The starting design was a 64-residue minibinder that laid two helices and two strands against elicitor-responsive protein 3 from Poales. All structures were modeled, so every effect on binding is a prediction, not a measurement.

Target sequence: MSIHGLILEVRVTGCRKLRDTEFFTRQDPYVVVEYATTKLRTRTCTDGGRNPTFDEKFHIPLIEGLRELNVIVWNSNTLTHDDFIGSGRVYLHKVLTNGYDDSSWPLQTRHMRSAGEVKLIMHVDVSAMVRD

Starting design: MEEIKKLAEEVLKSYKEAKEELEKTGDYNNPDYIYSQDKDGKIPWAYSKKTQKLTKKLLKKALQ

Predicted structure:
Amino acid sequence: MSIHGLILEVRVTGCRKLRDTEFFTRQDPYVVVEYATTKLRTRTCTDGGRNPTFDEKFHIPLIEGLRELNVIVWNSNTLTHDDFIGSGRVYLHKVLTNGYDDSSWPLQTRHMRSAGEVKLIMHVDVSAMVRD
Amino acid sequence: MEEIKKLAEEVLKSYKEAKEELEKTGDYNNPDYIYSQDKDGKIPWAYSKKTQKLTKKLLKKALQ
């Protein structure tokens, strides 16, 4: 549910130093963004390996009091289940104070070990606050 | 509520002006501007010093 017409623009630019889930080929990462009931994914970066690029934008209605979102990174497989690479929590304090936040966020395995990082450029879009 | 809508109008105007100025001049190293540039070189949004001040004011009021 949108608060005062505020929309969070989340641009997933890429990842770095991702945990590698494949031995013989480059992995095919994609990023899932979760915010309350909203669940969005990037396209798959085929042969993206450890340092995929996406440069994909999402527009997510802000919810009052919910000042964090989650990112989950998967390796896409054609014939088997996708492999979990890592996940991270993204805090919205800076973007909600300044209107923008251009940062990298750590990713961790299920055993709390480093799985790399994801780069997000976030921006608060206020245009809906002025519409008829 | 009217104050918030009017402030949002000022924010939108200011960042459109900032975006146009950056695209026209090409002065992408100017420390007075904060912006994002996509892979095609286009600038989807830009903040001048005026934009930064107005945006902080708007968000403080809207998110109290």

The binder's first helix rested on target Val126, Ser127, Met129 and Val130, while leucines of its second helix covered target Leu6, Leu96, Val124, Val126 and Met129. Between the helices, the strands brought Trp45 and Tyr47 against target Tyr100 and His123 and made hydrogen bonds to target Arg11. This design was the first baseline, and each mutant was built from and compared with the baseline then current.

## Mutant 1: Tyr15Glu

With Tyr15Glu, the complex was predicted to form much more readily. On the first helix, the tyrosine had only grazed target His123 and Asp125. The glutamate grazed His123 alone, and binder Tyr47 lost its hydrogen bond to that histidine. These contacts hardly explained so large a gain, although a carboxylate can accept a hydrogen bond from histidine. The mutant became the baseline.

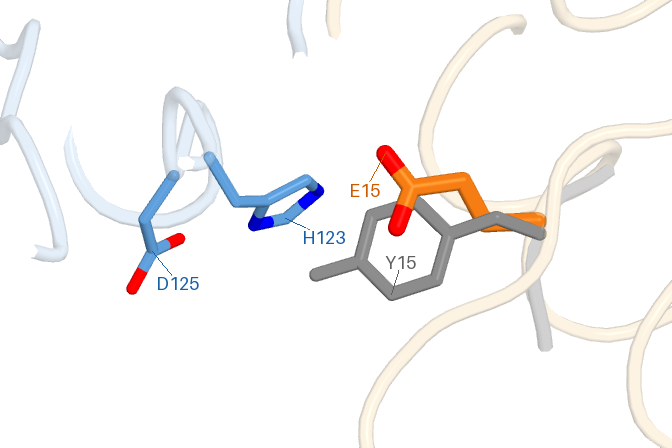
Tyr15Glu beside target His123 and Asp125, with the old side chain gray, the new one orange and target residues blue. Only one of the repeated predictions is pictured each time, with dashes for its possible hydrogen bonds; only those that persist from model to model count as bonds in the text.

## Mutant 2: Val11Ile

The Val11Ile binder was expected to bind less avidly than the baseline. Both side chains touched target Val126 from the first helix, but binder Ala8 lost contact with target Met129. The extra methylene may have nudged the helix out of a close fit, and valine was retained.

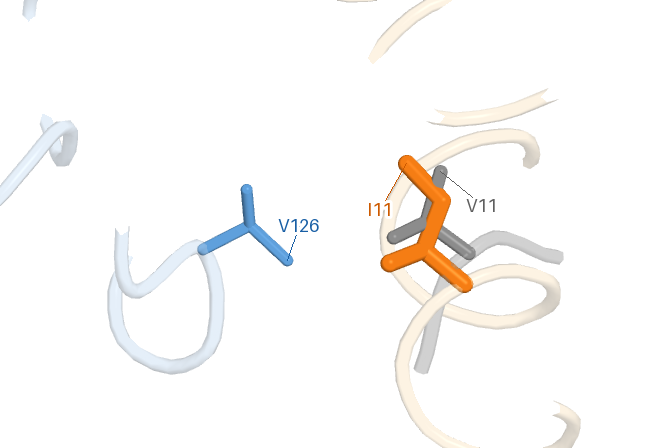
Val11Ile beside target Val126.

## Mutant 3: Met1Asn + Lys61Leu

Met1Asn + Lys61Leu appeared to improve predicted binding. Neither the N-terminal residue nor position 61, in the second helix, had a lasting contact with the target before or after. The contacts therefore offered no explanation, and neither mutation could be credited alone. Both entered the baseline.

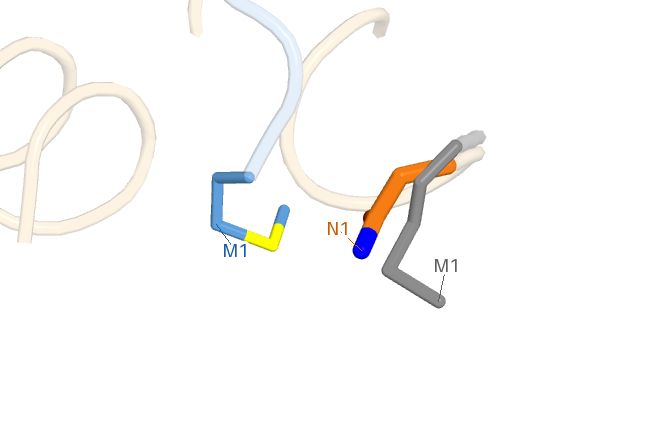
The binder's Met1Asn mutation, shown with the target's own Met1.

## Mutant 4: Thr55Val

Thr55Val tied with the baseline in predicted binding. Threonine and valine, similar in shape, both just brushed target Asn98 and Gly99 from the second helix. The hydroxyl seemed to matter little, and the baseline stood.

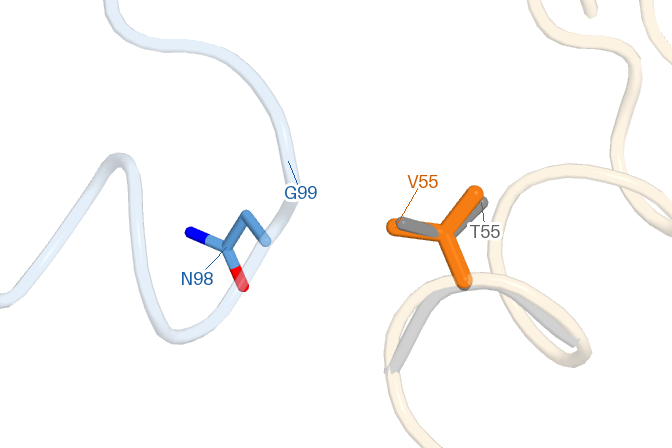
Thr55Val near target Asn98 and Gly99.

## Mutant 5: Glu9Val

When introduced into the binder, Glu9Val had no clear effect on computed binding. Valine lay against target Val130 just as glutamate had, so a more hydrophobic side chain at this first-helix position brought no evident benefit. It was not adopted.

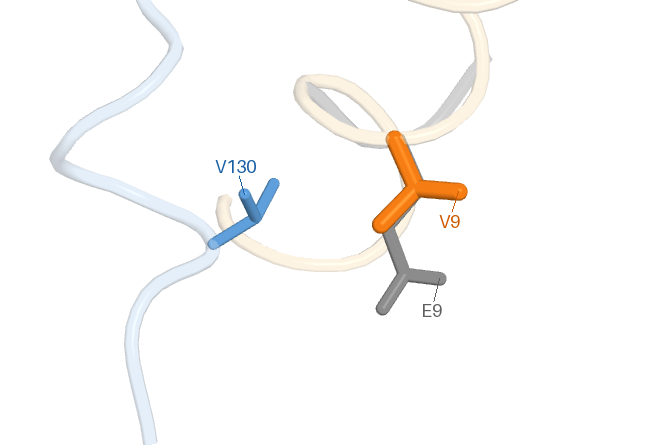
Glu9Val beside target Val130.

## Mutant 6: Ala8Phe

Ala8Phe sent predicted binding sharply downward. In the baseline, this first-helix alanine nestled against target Val126 and Met129. Phenylalanine kept both and reached target Leu6, but binder Lys5, Leu58 and Leu59 lost their contacts with target Val130, Met129 and Leu6, respectively. The ring probably wedged into space that both helices needed for a close approach. Alanine stayed.

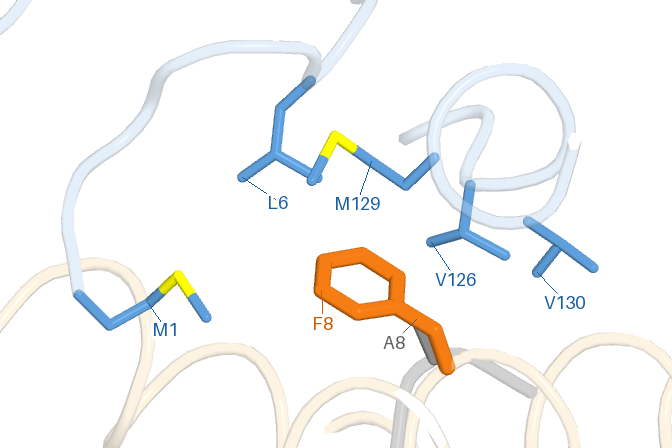
Ala8Phe among target Leu6, Val126, Met129 and Val130.

## Mutant 7: Glu9Gln

With Glu9Gln, the complex was predicted to form about as readily as before. Glutamine preserved the contact with target Val130 while removing the charge, which suggested that the charge contributed little. The baseline was unchanged.

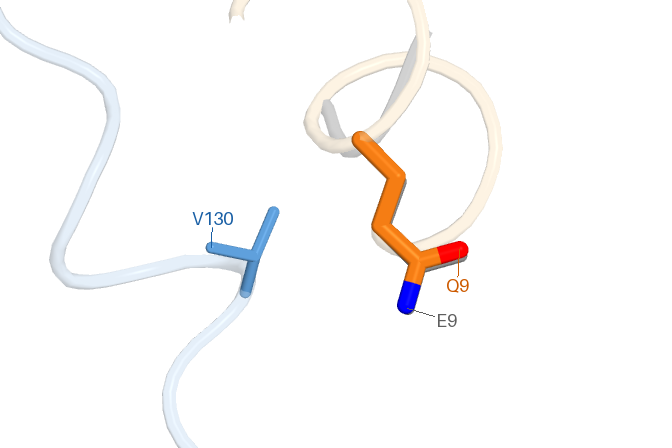
Glu9Gln beside target Val130.

## Mutant 8: Glu9Trp

The Glu9Trp binder was expected to bind about as avidly as the baseline. Even the large indole found no partner beyond target Val130, and glutamate was kept. Bulk was tolerated here, unlike at neighboring position 8, probably because this side chain could extend toward solvent.

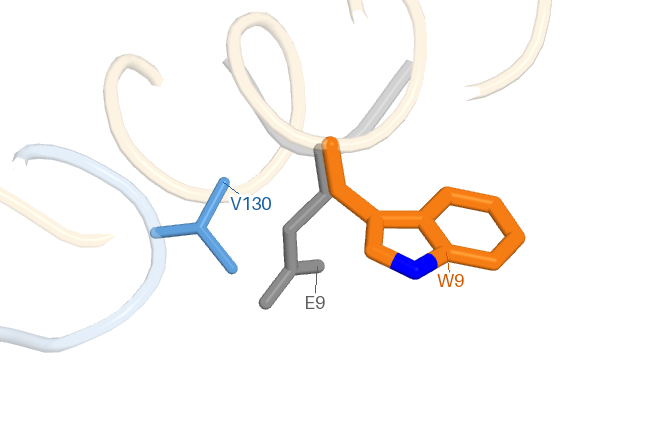
Glu9Trp beside target Val130.

## Mutant 9: Ser36Gly

Ser36Gly appeared to impair predicted binding. Serine in the first strand had hydrogen-bonded to target Arg11, whereas glycine made no stable contact. Binder Glu15 also lost a hydrogen bond to target His123 that was present in the current baseline, and binder Lys39 came against target Asp55 but near the like-charged target Arg43. The missing hydroxyl and glycine's tendency to loosen a strand were both plausible causes. Serine was retained.

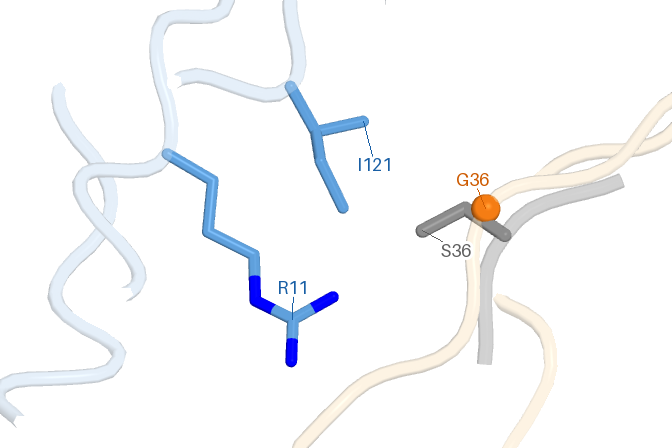
Ser36Gly near target Arg11 and Ile121.

## Mutant 10: Tyr47Arg

Between Tyr47Arg and the baseline, the predicted advantage went to the baseline. From the second strand, tyrosine had lain against target Gly99, Tyr100 and His123 and hydrogen-bonded to the Gly99 backbone. Arginine still touched Gly99 and formed a hydrogen bond to His123, but gave up the backbone bond and the packing against both rings. Elsewhere, binder Gln52 bonded to the backbone of target Asn98, and binder Lys39 again approached target Arg43. A flexible cation seemed a poor substitute for the flat ring, so tyrosine stayed.

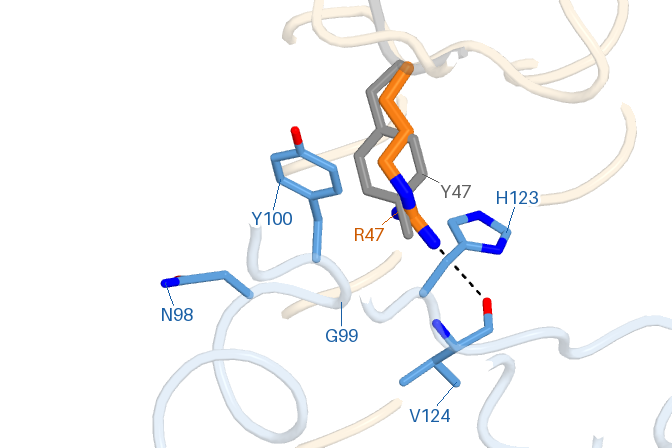
Tyr47Arg near target Asn98, Gly99, Tyr100 and His123.

## Mutant 11: Gln64Arg

Introducing Gln64Arg left computed binding essentially unchanged. The binder's last residue had no persistent target contact in either form, so the added charge had no evident partner. The mutation was set aside.

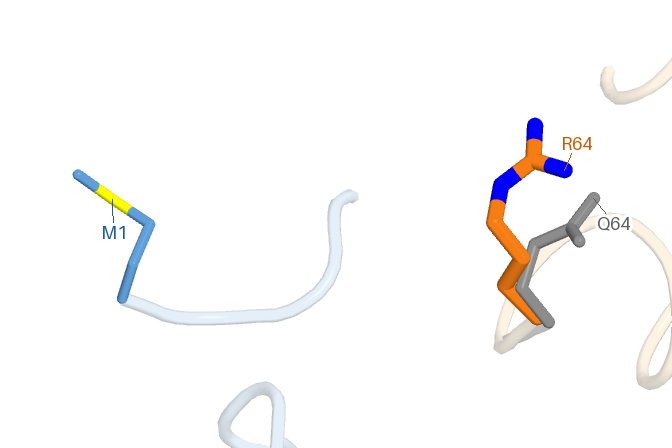
Gln64Arg shown with target Met1.

## Mutant 12: Glu15Asp + Leu59Ile

For Glu15Asp + Leu59Ile, predicted binding fell steeply. Aspartate, one methylene shorter than glutamate, lost the hydrogen bond to target His123. In the second helix, isoleucine kept leucine's contacts with target Leu96 and Val124 but missed target Leu6. Binder Ala62 now touched Leu6, while binder Leu63 lost target Leu96. Shorter reach at one site and branching near the backbone at the other could each have hurt, but their shares could not be separated. Neither was kept.

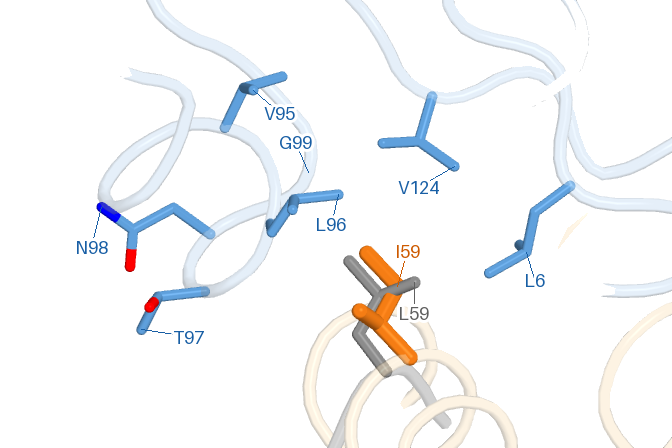
Leu59Ile, one of the paired mutations, near target Leu6, Leu96 and Val124.

## Mutant 13: Pro44Asp

With Pro44Asp, the complex was predicted to form more readily. Proline in the second strand had only skimmed target Lys57. Aspartate formed salt bridges with both Lys57 and target Arg11, and also rested against Arg11. Binder Lys39 gained packing and a backbone hydrogen bond with target Asp55, and binder Trp45 reached target Ile121. Pairing with two positive charges apparently outweighed any repulsion from the target's nearby Glu9. This mutant became the baseline.

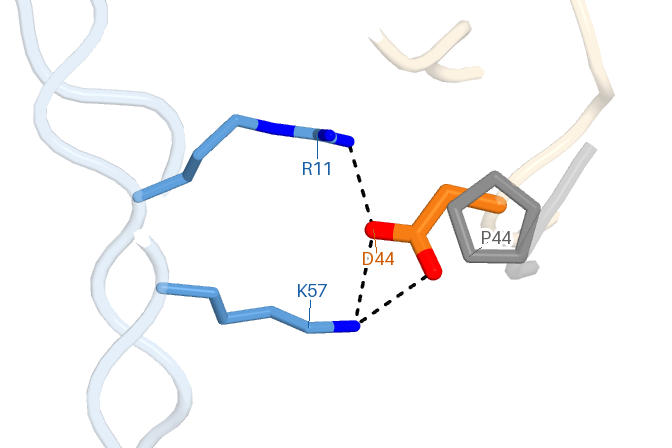
Pro44Asp beside target Arg11 and Lys57.

## Mutant 14: Lys5Glu

The Lys5Glu binder was expected to match the baseline in avidity. On the first helix, lysine had touched target Val130 and formed a salt bridge with target Asp132. Glutamate lost that bridge and made only glancing contact with target Met129, Val130 and Arg131. An ion pair at the target's very end was perhaps too exposed to be worth much. Lysine remained.

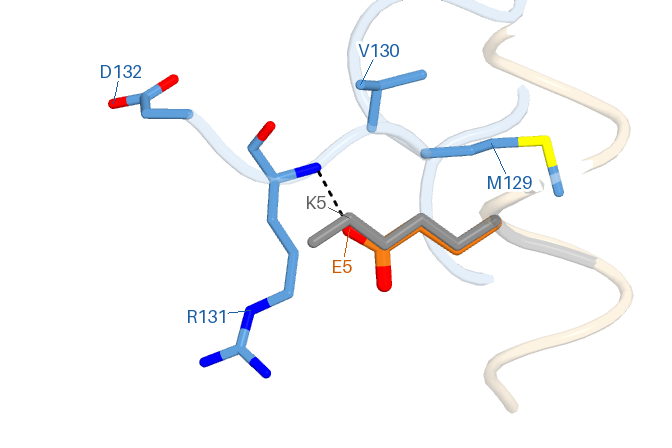
Lys5Glu near target Met129, Val130, Arg131 and Asp132.

## Mutant 15: Leu12Met

Leu12Met appeared neutral for predicted binding. Methionine covered the same target residues from the first helix, Val126, Ser127 and Val130, although binder Asp44 no longer packed against target Arg11. Either hydrophobic side chain seemed to serve, and leucine was kept.

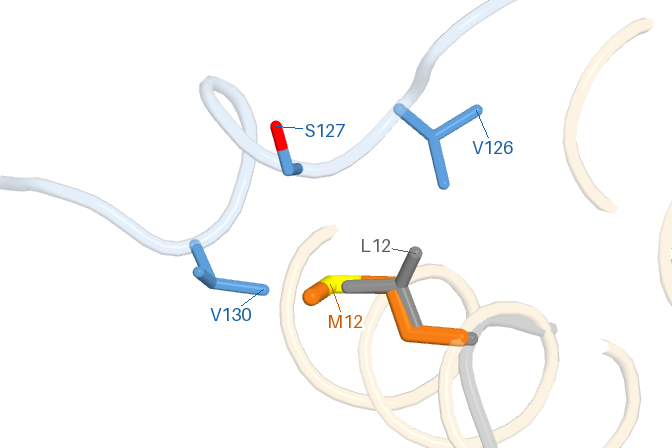
Leu12Met against target Val126, Ser127 and Val130.

## Mutant 16: Ile4Gln + Glu9Gln

Ile4Gln + Glu9Gln drew level with the baseline in predicted binding. The two first-helix glutamines maintained the existing contacts with target Met129 and Val130, respectively, and binder Leu63 gained a backbone hydrogen bond to target Arg67. Since Glu9Gln alone had been neutral earlier, position 4 probably tolerated a polar side chain too. Neither was carried forward.

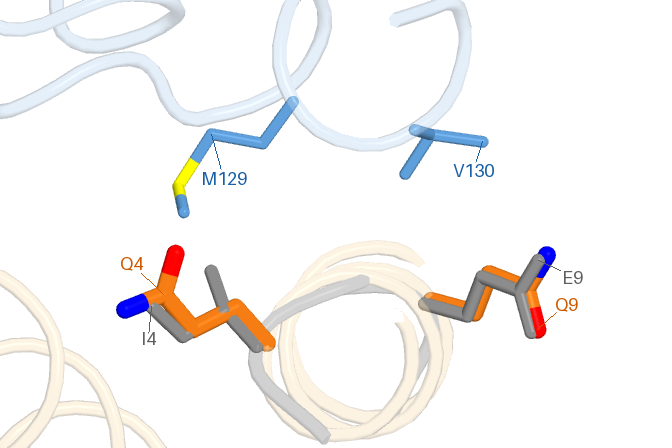
Ile4Gln + Glu9Gln beside target Met129 and Val130.

## Mutant 17: Glu15Tyr

When introduced into the baseline, the reversion Glu15Tyr impaired computed binding. Tyrosine leaned on target His123 where glutamate had hydrogen-bonded to it. Binder Tyr47 regained its own bond to His123 and binder Leu63 bonded to target Arg67, but binder Lys39 lost its backbone bond to target Asp55, and binder Asp44 its packing against target Arg11. Together with the first mutant, this suggested that a long polar partner suited His123 better than a ring at position 15. Glutamate stayed.

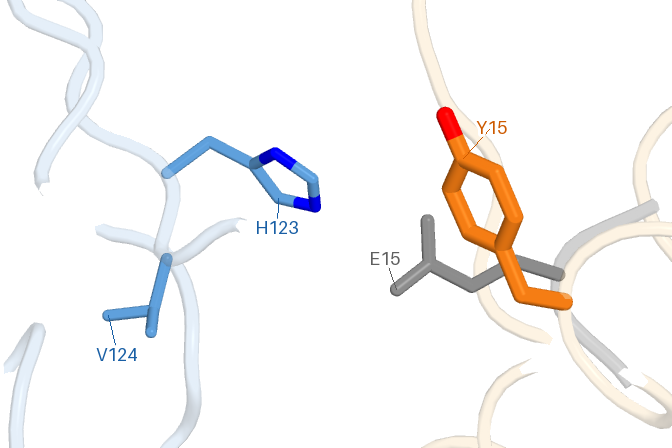
Glu15Tyr near target His123 and Val124.

## Mutant 18: Gln37Val

Gln37Val moved predicted binding in neither direction. In this baseline, the first-strand glutamine had only marginal contact with target Arg11. Valine made a hydrogen bond to it involving the backbone, and binder Leu63 made one to target Arg67, while binder Asp44 stopped packing against Arg11. These small shifts may have offset one another, and the baseline was retained.

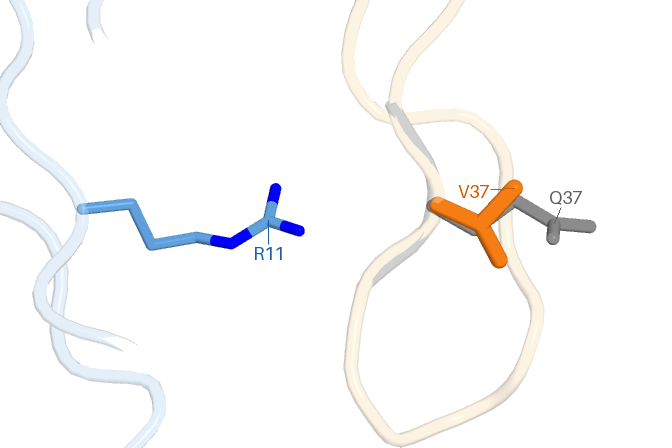
Gln37Val beside target Arg11.

## What the predictions favored

The best design was mutant 13, carrying Met1Asn + Tyr15Glu + Pro44Asp + Lys61Leu. It was predicted to bind far better than the starting design, with a confidently modeled interface.

Final design: NEEIKKLAEEVLKSEKEAKEELEKTGDYNNPDYIYSQDKDGKIDWAYSKKTQKLTKKLLKLALQ

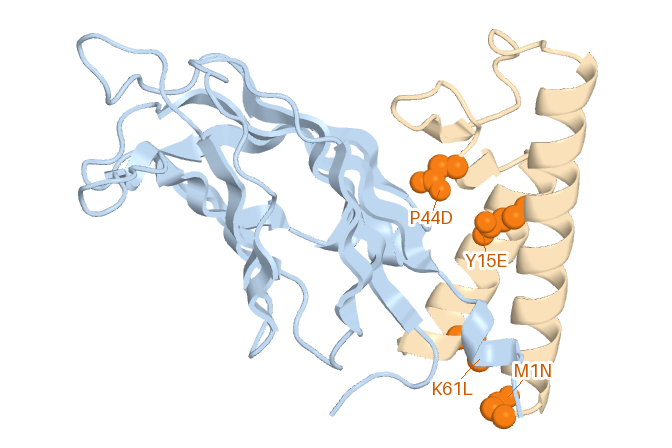
The final complex, with the target pale blue, the binder pale orange and the side chains that differ from the start as orange spheres.

The predictions favored close hydrophobic packing over target Leu6, Leu96, Val124, Val126, Met129 and Val130. The binder supplied it with a small Ala8, a compact Val11, leucine or methionine at position 12, and leucines at 58, 59 and 63. Target Tyr100 and His123 were covered by the aromatic binder residues Trp45 and Tyr47, with Tyr47 also bonding to the backbone of target Gly99. The favored polar partners were binder Glu15 for target His123, binder Ser36 for target Arg11, and binder Asp44 between target Arg11 and Lys57.

Binder positions 4, 5, 9, 37, 55 and 64 tolerated the substitutions tried, and the gain from Met1Asn + Lys61Leu remained unexplained. The models argued against added bulk at binder positions 8 and 11, tyrosine at 15, glycine at 36, arginine at 47, and the combination of Asp15 with Ile59.